The target is a bacterial glutathione S-transferase domain protein.

Target sequence: MDEPIYKILADAAYEAAKSEGRFLGTSDDLRDGFIHFSAGHQVAETLAKHYAGQEDLVLLAIDPNRLGEALKWEESRGGDLFPHLYAPLDLDAIVAEAPLDLDDDNRHILPEGIA

Starting nanobody, numbered sequentially along the chain: EVQLVESGGGLVQAGGSLRLSCAASGFTFGGTYGYWYRQAPGKEREWVAAINPNGITGYADSVKGRFTISRDNSKNTVYLQMNSLKPEDTAVYYCNVFVFYSRGRYSEYWGQGTQVTVSS

A model of the two together, with the target as the first chain:
Amino acid sequence: MDEPIYKILADAAYEAAKSEGRFLGTSDDLRDGFIHFSAGHQVAETLAKHYAGQEDLVLLAIDPNRLGEALKWEESRGGDLFPHLYAPLDLDAIVAEAPLDLDDDNRHILPEGIA
Amino acid sequence: EVQLVESGGGLVQAGGSLRLSCAASGFTFGGTYGYWYRQAPGKEREWVAAINPNGITGYADSVKGRFTISRDNSKNTVYLQMNSLKPEDTAVYYCNVFVFYSRGRYSEYWGQGTQVTVSS
């Protein structure tokens, strides 16, 4: 499997997506017209920048080979490429999930192997 | 009852143009997310284009520059303008729409598809 891409999501939003069968995106994703993902090396910064101190989050690992041409790697600020999905996410593309618990310093604990 | 009806398919020579329409009944398109997919014989269904309520669009690389997705909320219709058609574009084209309610709730609808055949 090529390197996974990742989605950070509130537990409640993931439960809603499971009952609906497909995930259309967070409110920011819906406004922007595509689902924002992170490469493995981008996850820690995304958590620090946009999710600092938040509880009840899950990290979803997604197989990019299941997403087809709707998945595009596009420049964001600073010239880095980020994965963007221009279609709904089929939940069968999710290959793993892990809770994002906080440590004693109020930082999210990442699963091993995410860099 | 909610229905999506695709139209505008048919037989066209390579280099030609077609305009597909996806007309909705039972709801209005304001605040909806529209998608076009296609499926060629013996192949998996593939994403072609997307449009959100703000008019932001996306395209598969294979159609970028040749196809244009648009919407007309007054006619409750999403369009796919297909120019410079190639035999590789031959497929059944499906409209897919998400109607958004609130707080992450939505309904997904699919049309029954319209055949596009591009002859060389």

All structures and binding effects described here are computed predictions, and none has been measured.

What does T32A, in the nanobody's CDR1, do to the starting design? The modelled interface improves. Neither threonine nor alanine keeps a steady hold on the target, and the binder even loses Y35's packing against target L24 and Y37's hydrogen bond to target R22, so the contacts do not explain the gain. This variant becomes the parent, the design on which further mutations are made.

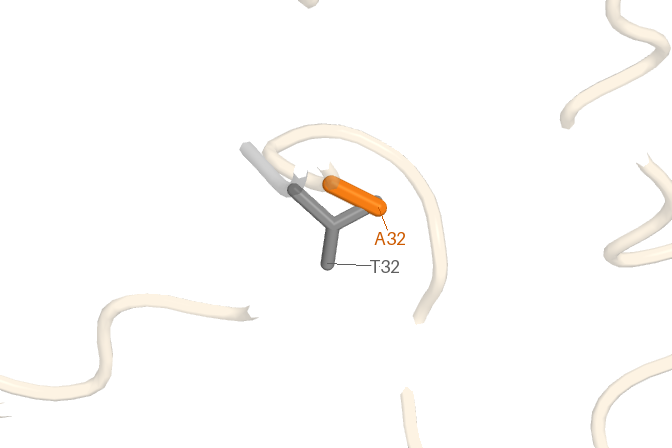
T32A is shown with no target residue near enough to draw; close-ups color the old side chain gray, the new one orange and target residues blue. These views use one predicted model apiece and draw its polar contacts as dashes; the description keeps to bonds found in a majority of the models.

How does the parent respond to Y35I+Y106N, in CDR1 and CDR3? Computed binding goes down sharply, and no reliable pose emerges. In the parent, Y35 rests against target A87 and P88, while Y106 lies against target E20 and hydrogen-bonds to the backbone of R22. Removing both rings may strip away too much contact surface, but the pair does not reveal each mutation's share.

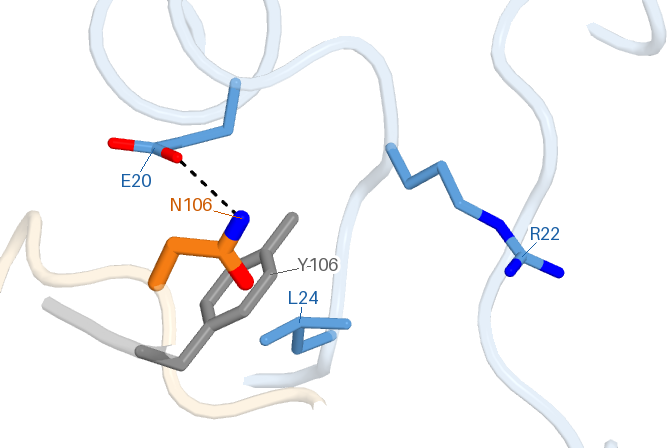
Y106N is shown with target E20, R22 and L24.

What follows from N52Q+F100M, in CDR2 and CDR3? This variant is expected to be a weaker binder. N52 hydrogen-bonds to the backbone of target L30 and R31, whereas the longer glutamine bonds to that of G33. Methionine loses the packing that F100 has with target L24 and L30. Binder Y106 also trades its contacts with target E20 and R22 for L30, so the cost could have several sources.

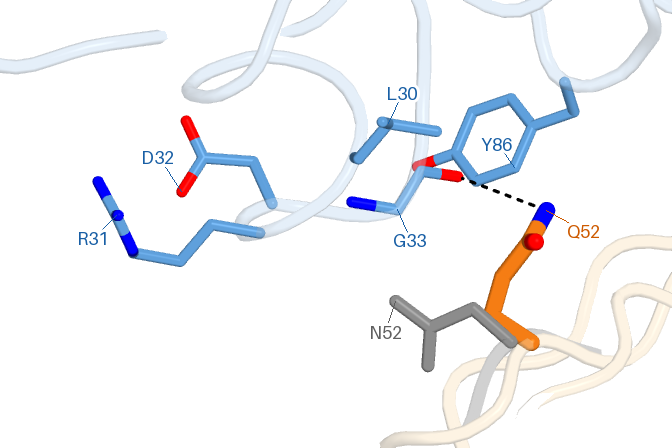
N52Q is shown with target L30, R31, D32, G33 and Y86.

What is the effect of P53K in CDR2? It is predicted to destabilize the complex. Neither residue touches the target steadily, but nearby binder I56 loses its packing on target G33. Proline restricts the backbone, so it may help shape the loop for its neighbors.

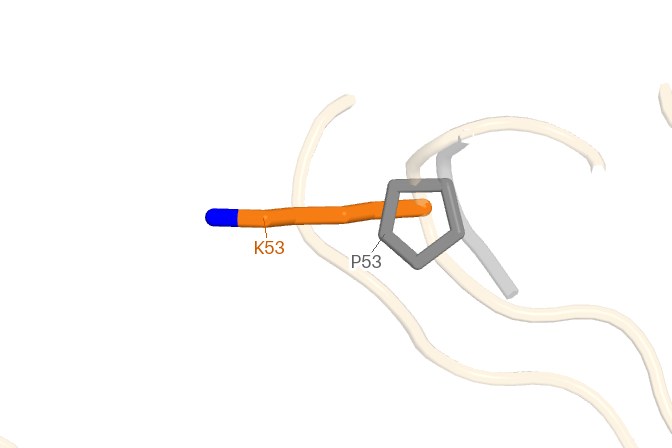
P53K is shown, with no target residue close enough to include.

How does G58A, which adds a methyl group in CDR2, fare? It is expected to reduce affinity. Alanine packs against target Y86, which glycine only grazes, and binder Y33 gains a hydrogen bond to the backbone of target L30. However, binder N52 loses both its bonds to the target backbone, and I56 leaves target G33. The methyl plausibly nudges CDR2 out of position.

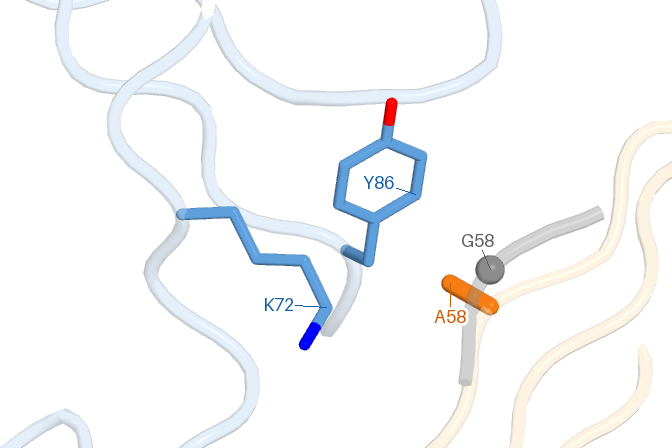
G58A is shown beside target K72 and Y86.

What happens when Y33V+F100V puts valines in CDR1 and CDR3? Computed binding goes up. Y33 had packed on target L30, and F100 on L24 and L30; the valines only brush this patch, while binder Y35 regains its packing on target L24. Smaller hydrophobic side chains may let the binder settle more comfortably against the two leucines, though this variant cannot apportion the credit. It becomes the parent, carrying T32A+Y33V+F100V.

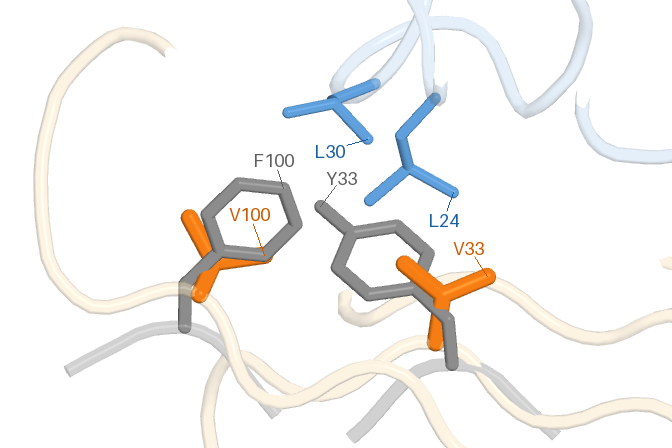
Y33V and F100V are shown with target L24 and L30.

Where does Y106H in CDR3 leave this parent? The modelled interface deteriorates markedly. Tyrosine packs on target L24 and hydrogen-bonds to the backbone of both R22 and L24. Histidine still touches L24 and adds packing and a hydrogen bond with target E20, but it makes neither backbone bond, and binder I56 slips off target G33. Tyrosine's longer reach and hydroxyl seem better suited to this target loop.

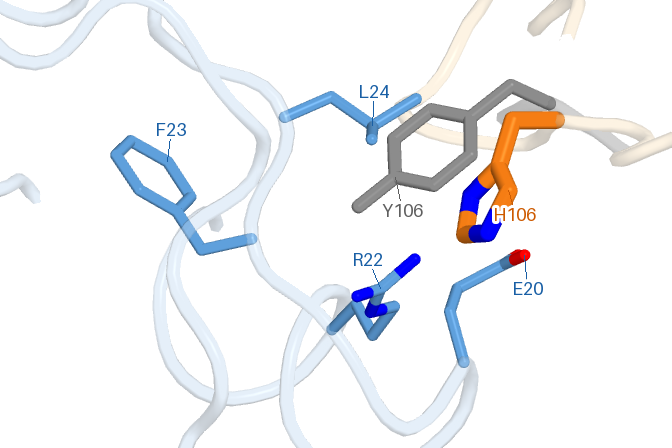
Y106H is shown with target E20, R22, F23 and L24.

What if V33Y restores the CDR1 tyrosine while V100 stays? A much weaker binder is expected. The ring packs on target L30 again, but binder I56 loses contact with target D32, and binder K64 ends up near the similarly charged target K72. This isolates position 33: alongside V100, valine is favored despite its lighter contact, perhaps because a bulky ring changes how the whole binder sits.

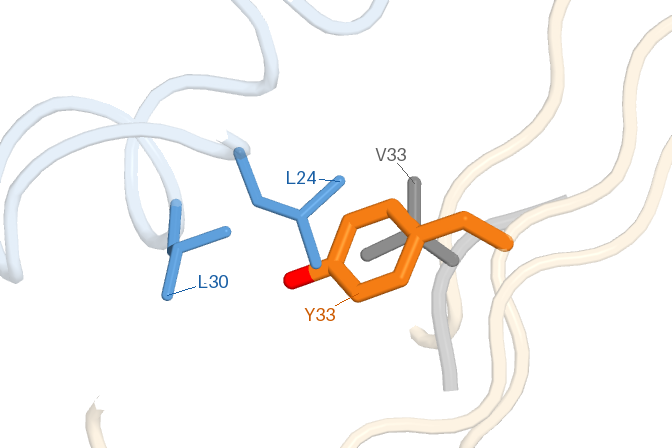
V33Y is shown next to target L24 and L30.

How does P53K behave in the parent with the two valines? It is predicted to destabilize the complex severely. Proline here lightly touches target L30, whereas lysine finds no lasting partner and the binder shifts its pose. The shift separates binder D61 from the like charge of target E69, evidently without enough benefit. Both results at this position fit a structural role for proline.

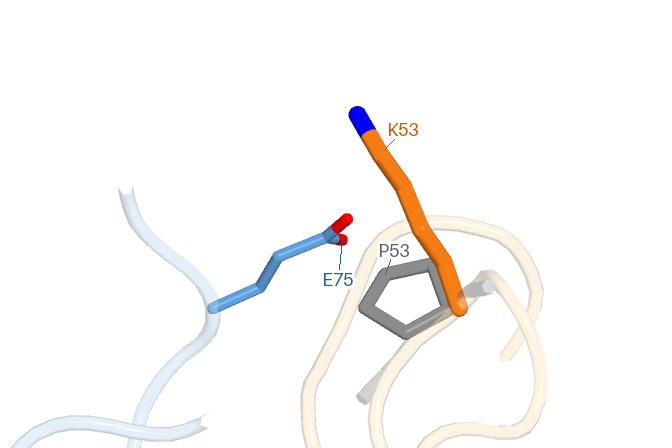
P53K is shown with target E75, the old binder being laid onto the new pose.

What does T28S in CDR1 do? Computed binding stays about level, and the parent is kept. Neither residue has a steady contact with the target, and serine preserves the hydroxyl while dropping only a methyl group that appears to matter little.

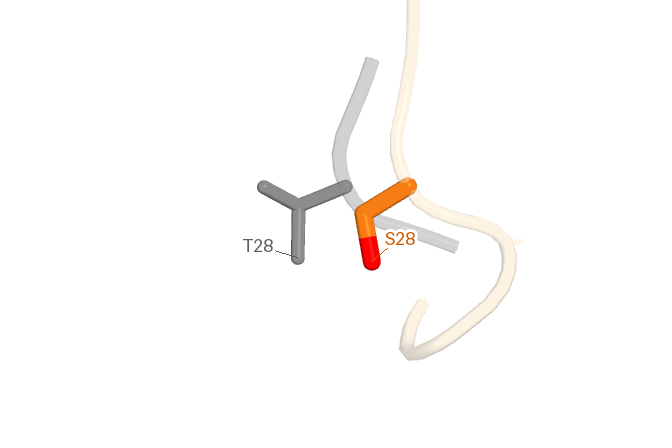
T28S is shown, with no target residue within drawing range.

What comes of combining V33Y+G58A? The modelled interface deteriorates. Y33 packs on target L24 and L30 and hydrogen-bonds to the L30 backbone, A58 packs on target Y86, and binder Y37 bonds to target R22. Against these gains, binder Y35 loses target L24, and N52 again loses its bonds to the backbone of target L30 and R31. The added bulk seems to displace existing contacts, although the setback is smaller than with V33Y alone.

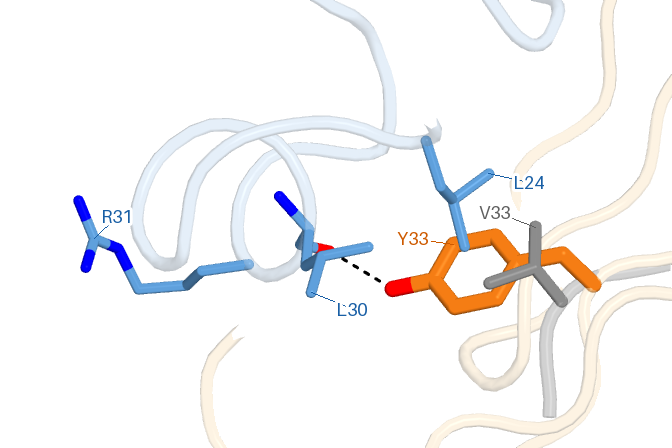
V33Y is shown with target L24, L30 and R31.

How does the design take F29R in CDR1? Predicted affinity is greatly reduced, and the model cannot place the binder with confidence. F29 has no steady target contact, so the cause is probably indirect. A phenylalanine here commonly tucks into the nanobody and supports CDR1, a role for which charged arginine is poorly suited.

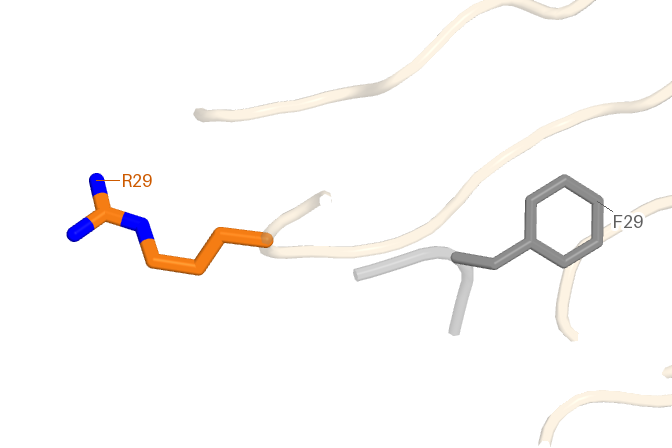
F29R is shown with the variant laid onto the earlier design's pose and no target residue near enough to draw.

And G31P, in the same loop? The modelled interface is about as good as before, so the parent stays. Neither glycine nor proline engages the target steadily, although binder V33 now packs on target L24. The loop apparently tolerates a stiffer backbone here without profiting from it.

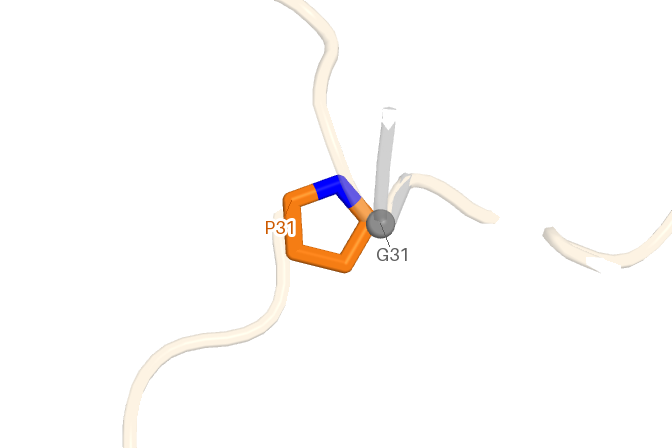
G31P is shown, with no target residue close enough to appear.

What is the result of F29I+G58A? The pair is predicted to destabilize the complex. Isoleucine, like the phenylalanine it replaces, makes no steady target contact. A58 packs on target Y86, while binder Y35 loses target L24 and N52 loses both hydrogen bonds. That change at N52 accompanies every variant containing G58A, which points toward the alanine, but the contribution of F29I remains unknown.

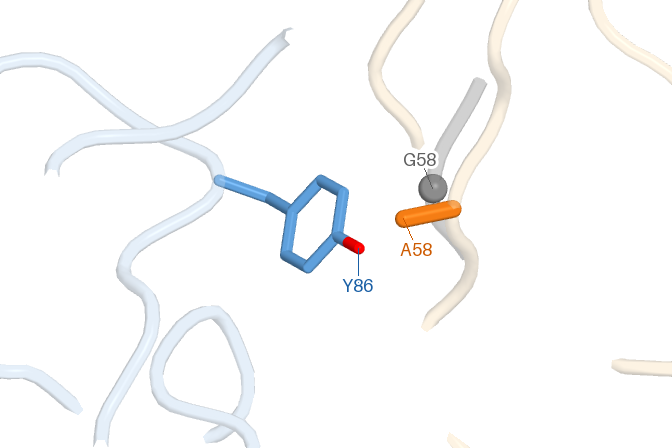
G58A is shown against target Y86.

How does Y35I fare on its own? Computed binding goes down steeply, leaving no dependable pose. The parent's Y35 spans target L24, A87 and P88, bridging two loops with its ring. Isoleucine is hydrophobic too, but is probably too short and the wrong shape to cover them. The mutation could therefore account for the earlier Y35I+Y106N result, though that variant had a different parent.

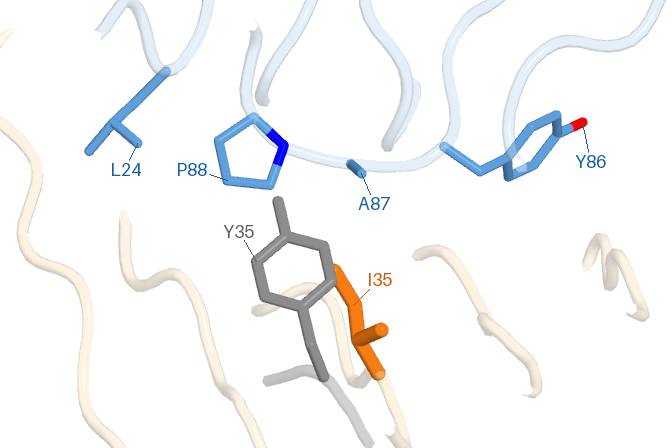
Y35I is shown with target L24, Y86, A87 and P88.

What does N52S in CDR2 change? Expected affinity is essentially unchanged, and the parent is retained. Serine gives up asparagine's hydrogen bonds to the backbone of target L30 and R31 and only skims L30 and G33. Binder Y35 loses target L24, but Y106 gains a bond to the backbone of target E20 and packs on R22, which may compensate. The N52 bonds are thus not indispensable, and their loss may be only a symptom of what G58A disturbs.

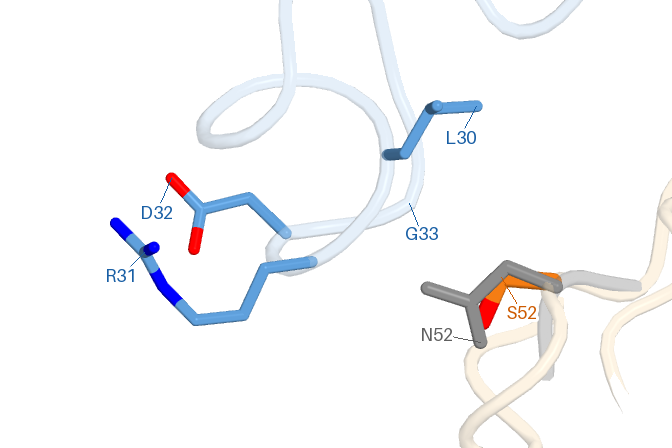
N52S is shown with target L30, R31, D32 and G33.

What about Y35W, a larger aromatic in CDR1? This is expected to be a far weaker binder, and it has no trustworthy pose. Tryptophan may be too bulky for the space tyrosine fills among target L24, A87 and P88, and it lacks the hydroxyl. Taken with Y35I, this suggests that the site needs a particular shape as well as a hydrophobic surface.

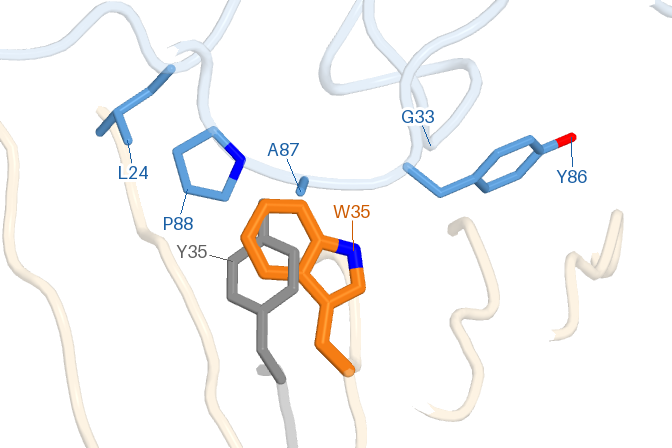
Y35W is shown with target L24, G33, Y86, A87 and P88.

How do the two CDR1 mutations F29R+V33Y act together? They are expected to reduce affinity. R29 has no steady target contact, and Y33 packs on target L30 where valine only brushed the leucines. The loss is milder than with either mutation alone, which the contacts do not explain; effects within this loop evidently do not simply add.

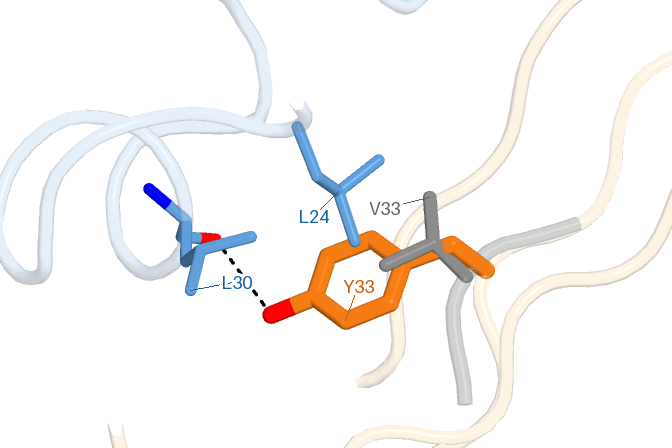
V33Y is shown alongside target L24 and L30.

What does F98D do in CDR3? The modelled interface deteriorates drastically, with no credible pose. F98 packs on target L24 and P88, the same nonpolar patch that binder Y35 uses. Aspartate removes the ring and brings a charge that would be costly to bury there, a likely reason for the loss.

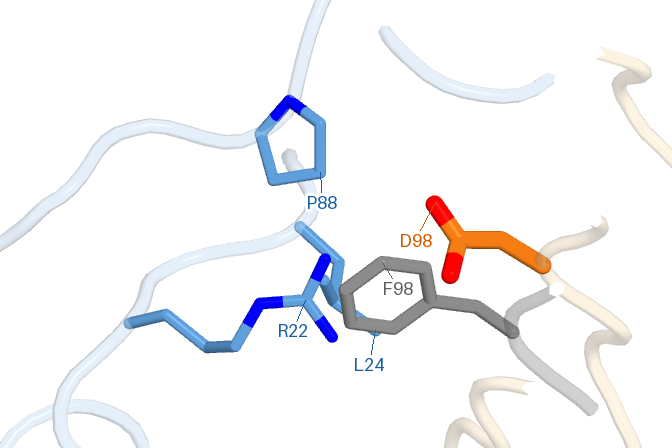
F98D is shown with target R22, L24 and P88.

The best design overall carries T32A+Y33V+F100V. It is expected to be a much stronger binder than the starting nanobody, although its predicted interface is only moderately confident.

Final sequence: EVQLVESGGGLVQAGGSLRLSCAASGFTFGGAVGYWYRQAPGKEREWVAAINPNGITGYADSVKGRFTISRDNSKNTVYLQMNSLKPEDTAVYYCNVFVVYSRGRYSEYWGQGTQVTVSS

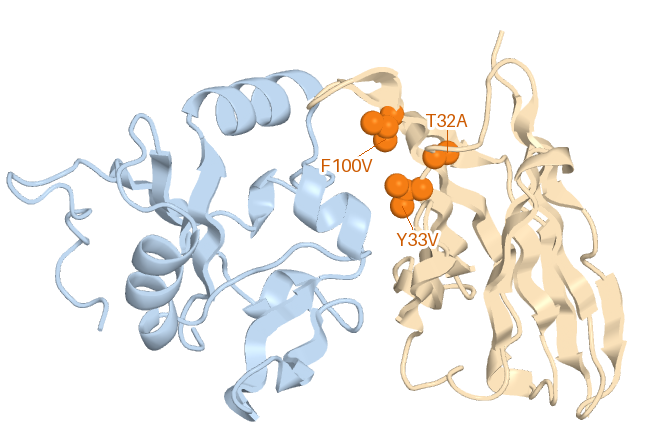
The whole final complex is shown with the target pale blue, the binder pale orange and the side chains that differ from the start as orange spheres.

The predictions favor three aromatic binder residues around target L24: Y35, which also covers A87 and P88; F98, which shares P88; and Y106, which hydrogen-bonds to the backbone of R22 and L24. Beside them, facing target L24 and L30, they favor valine at binder position 33, in combination with V100 and A32. In CDR2 they favor keeping P53 and G58, probably for loop shape, with asparagine or serine at position 52.

Other modelled contacts were never tested by mutation. Binder W47 packs on target E69, A70, K72 and Y86, N54 hydrogen-bonds to the backbone of target R31, and I56 rests on target D32 and G33. Binder D61, R105 and E108 form salt bridges with target K72, E20 and R22, respectively.

The predictions disfavor isoleucine or tryptophan at binder position 35, aspartate at 98, histidine at 106, tyrosine at 33, lysine at 53 and alanine at 58. They also favor keeping F29 over arginine despite its lack of target contact, while T28S and G31P make little difference. On this target, they appear to reward a close fit against the nonpolar patch and well-supported loops more than extra contacts from larger side chains.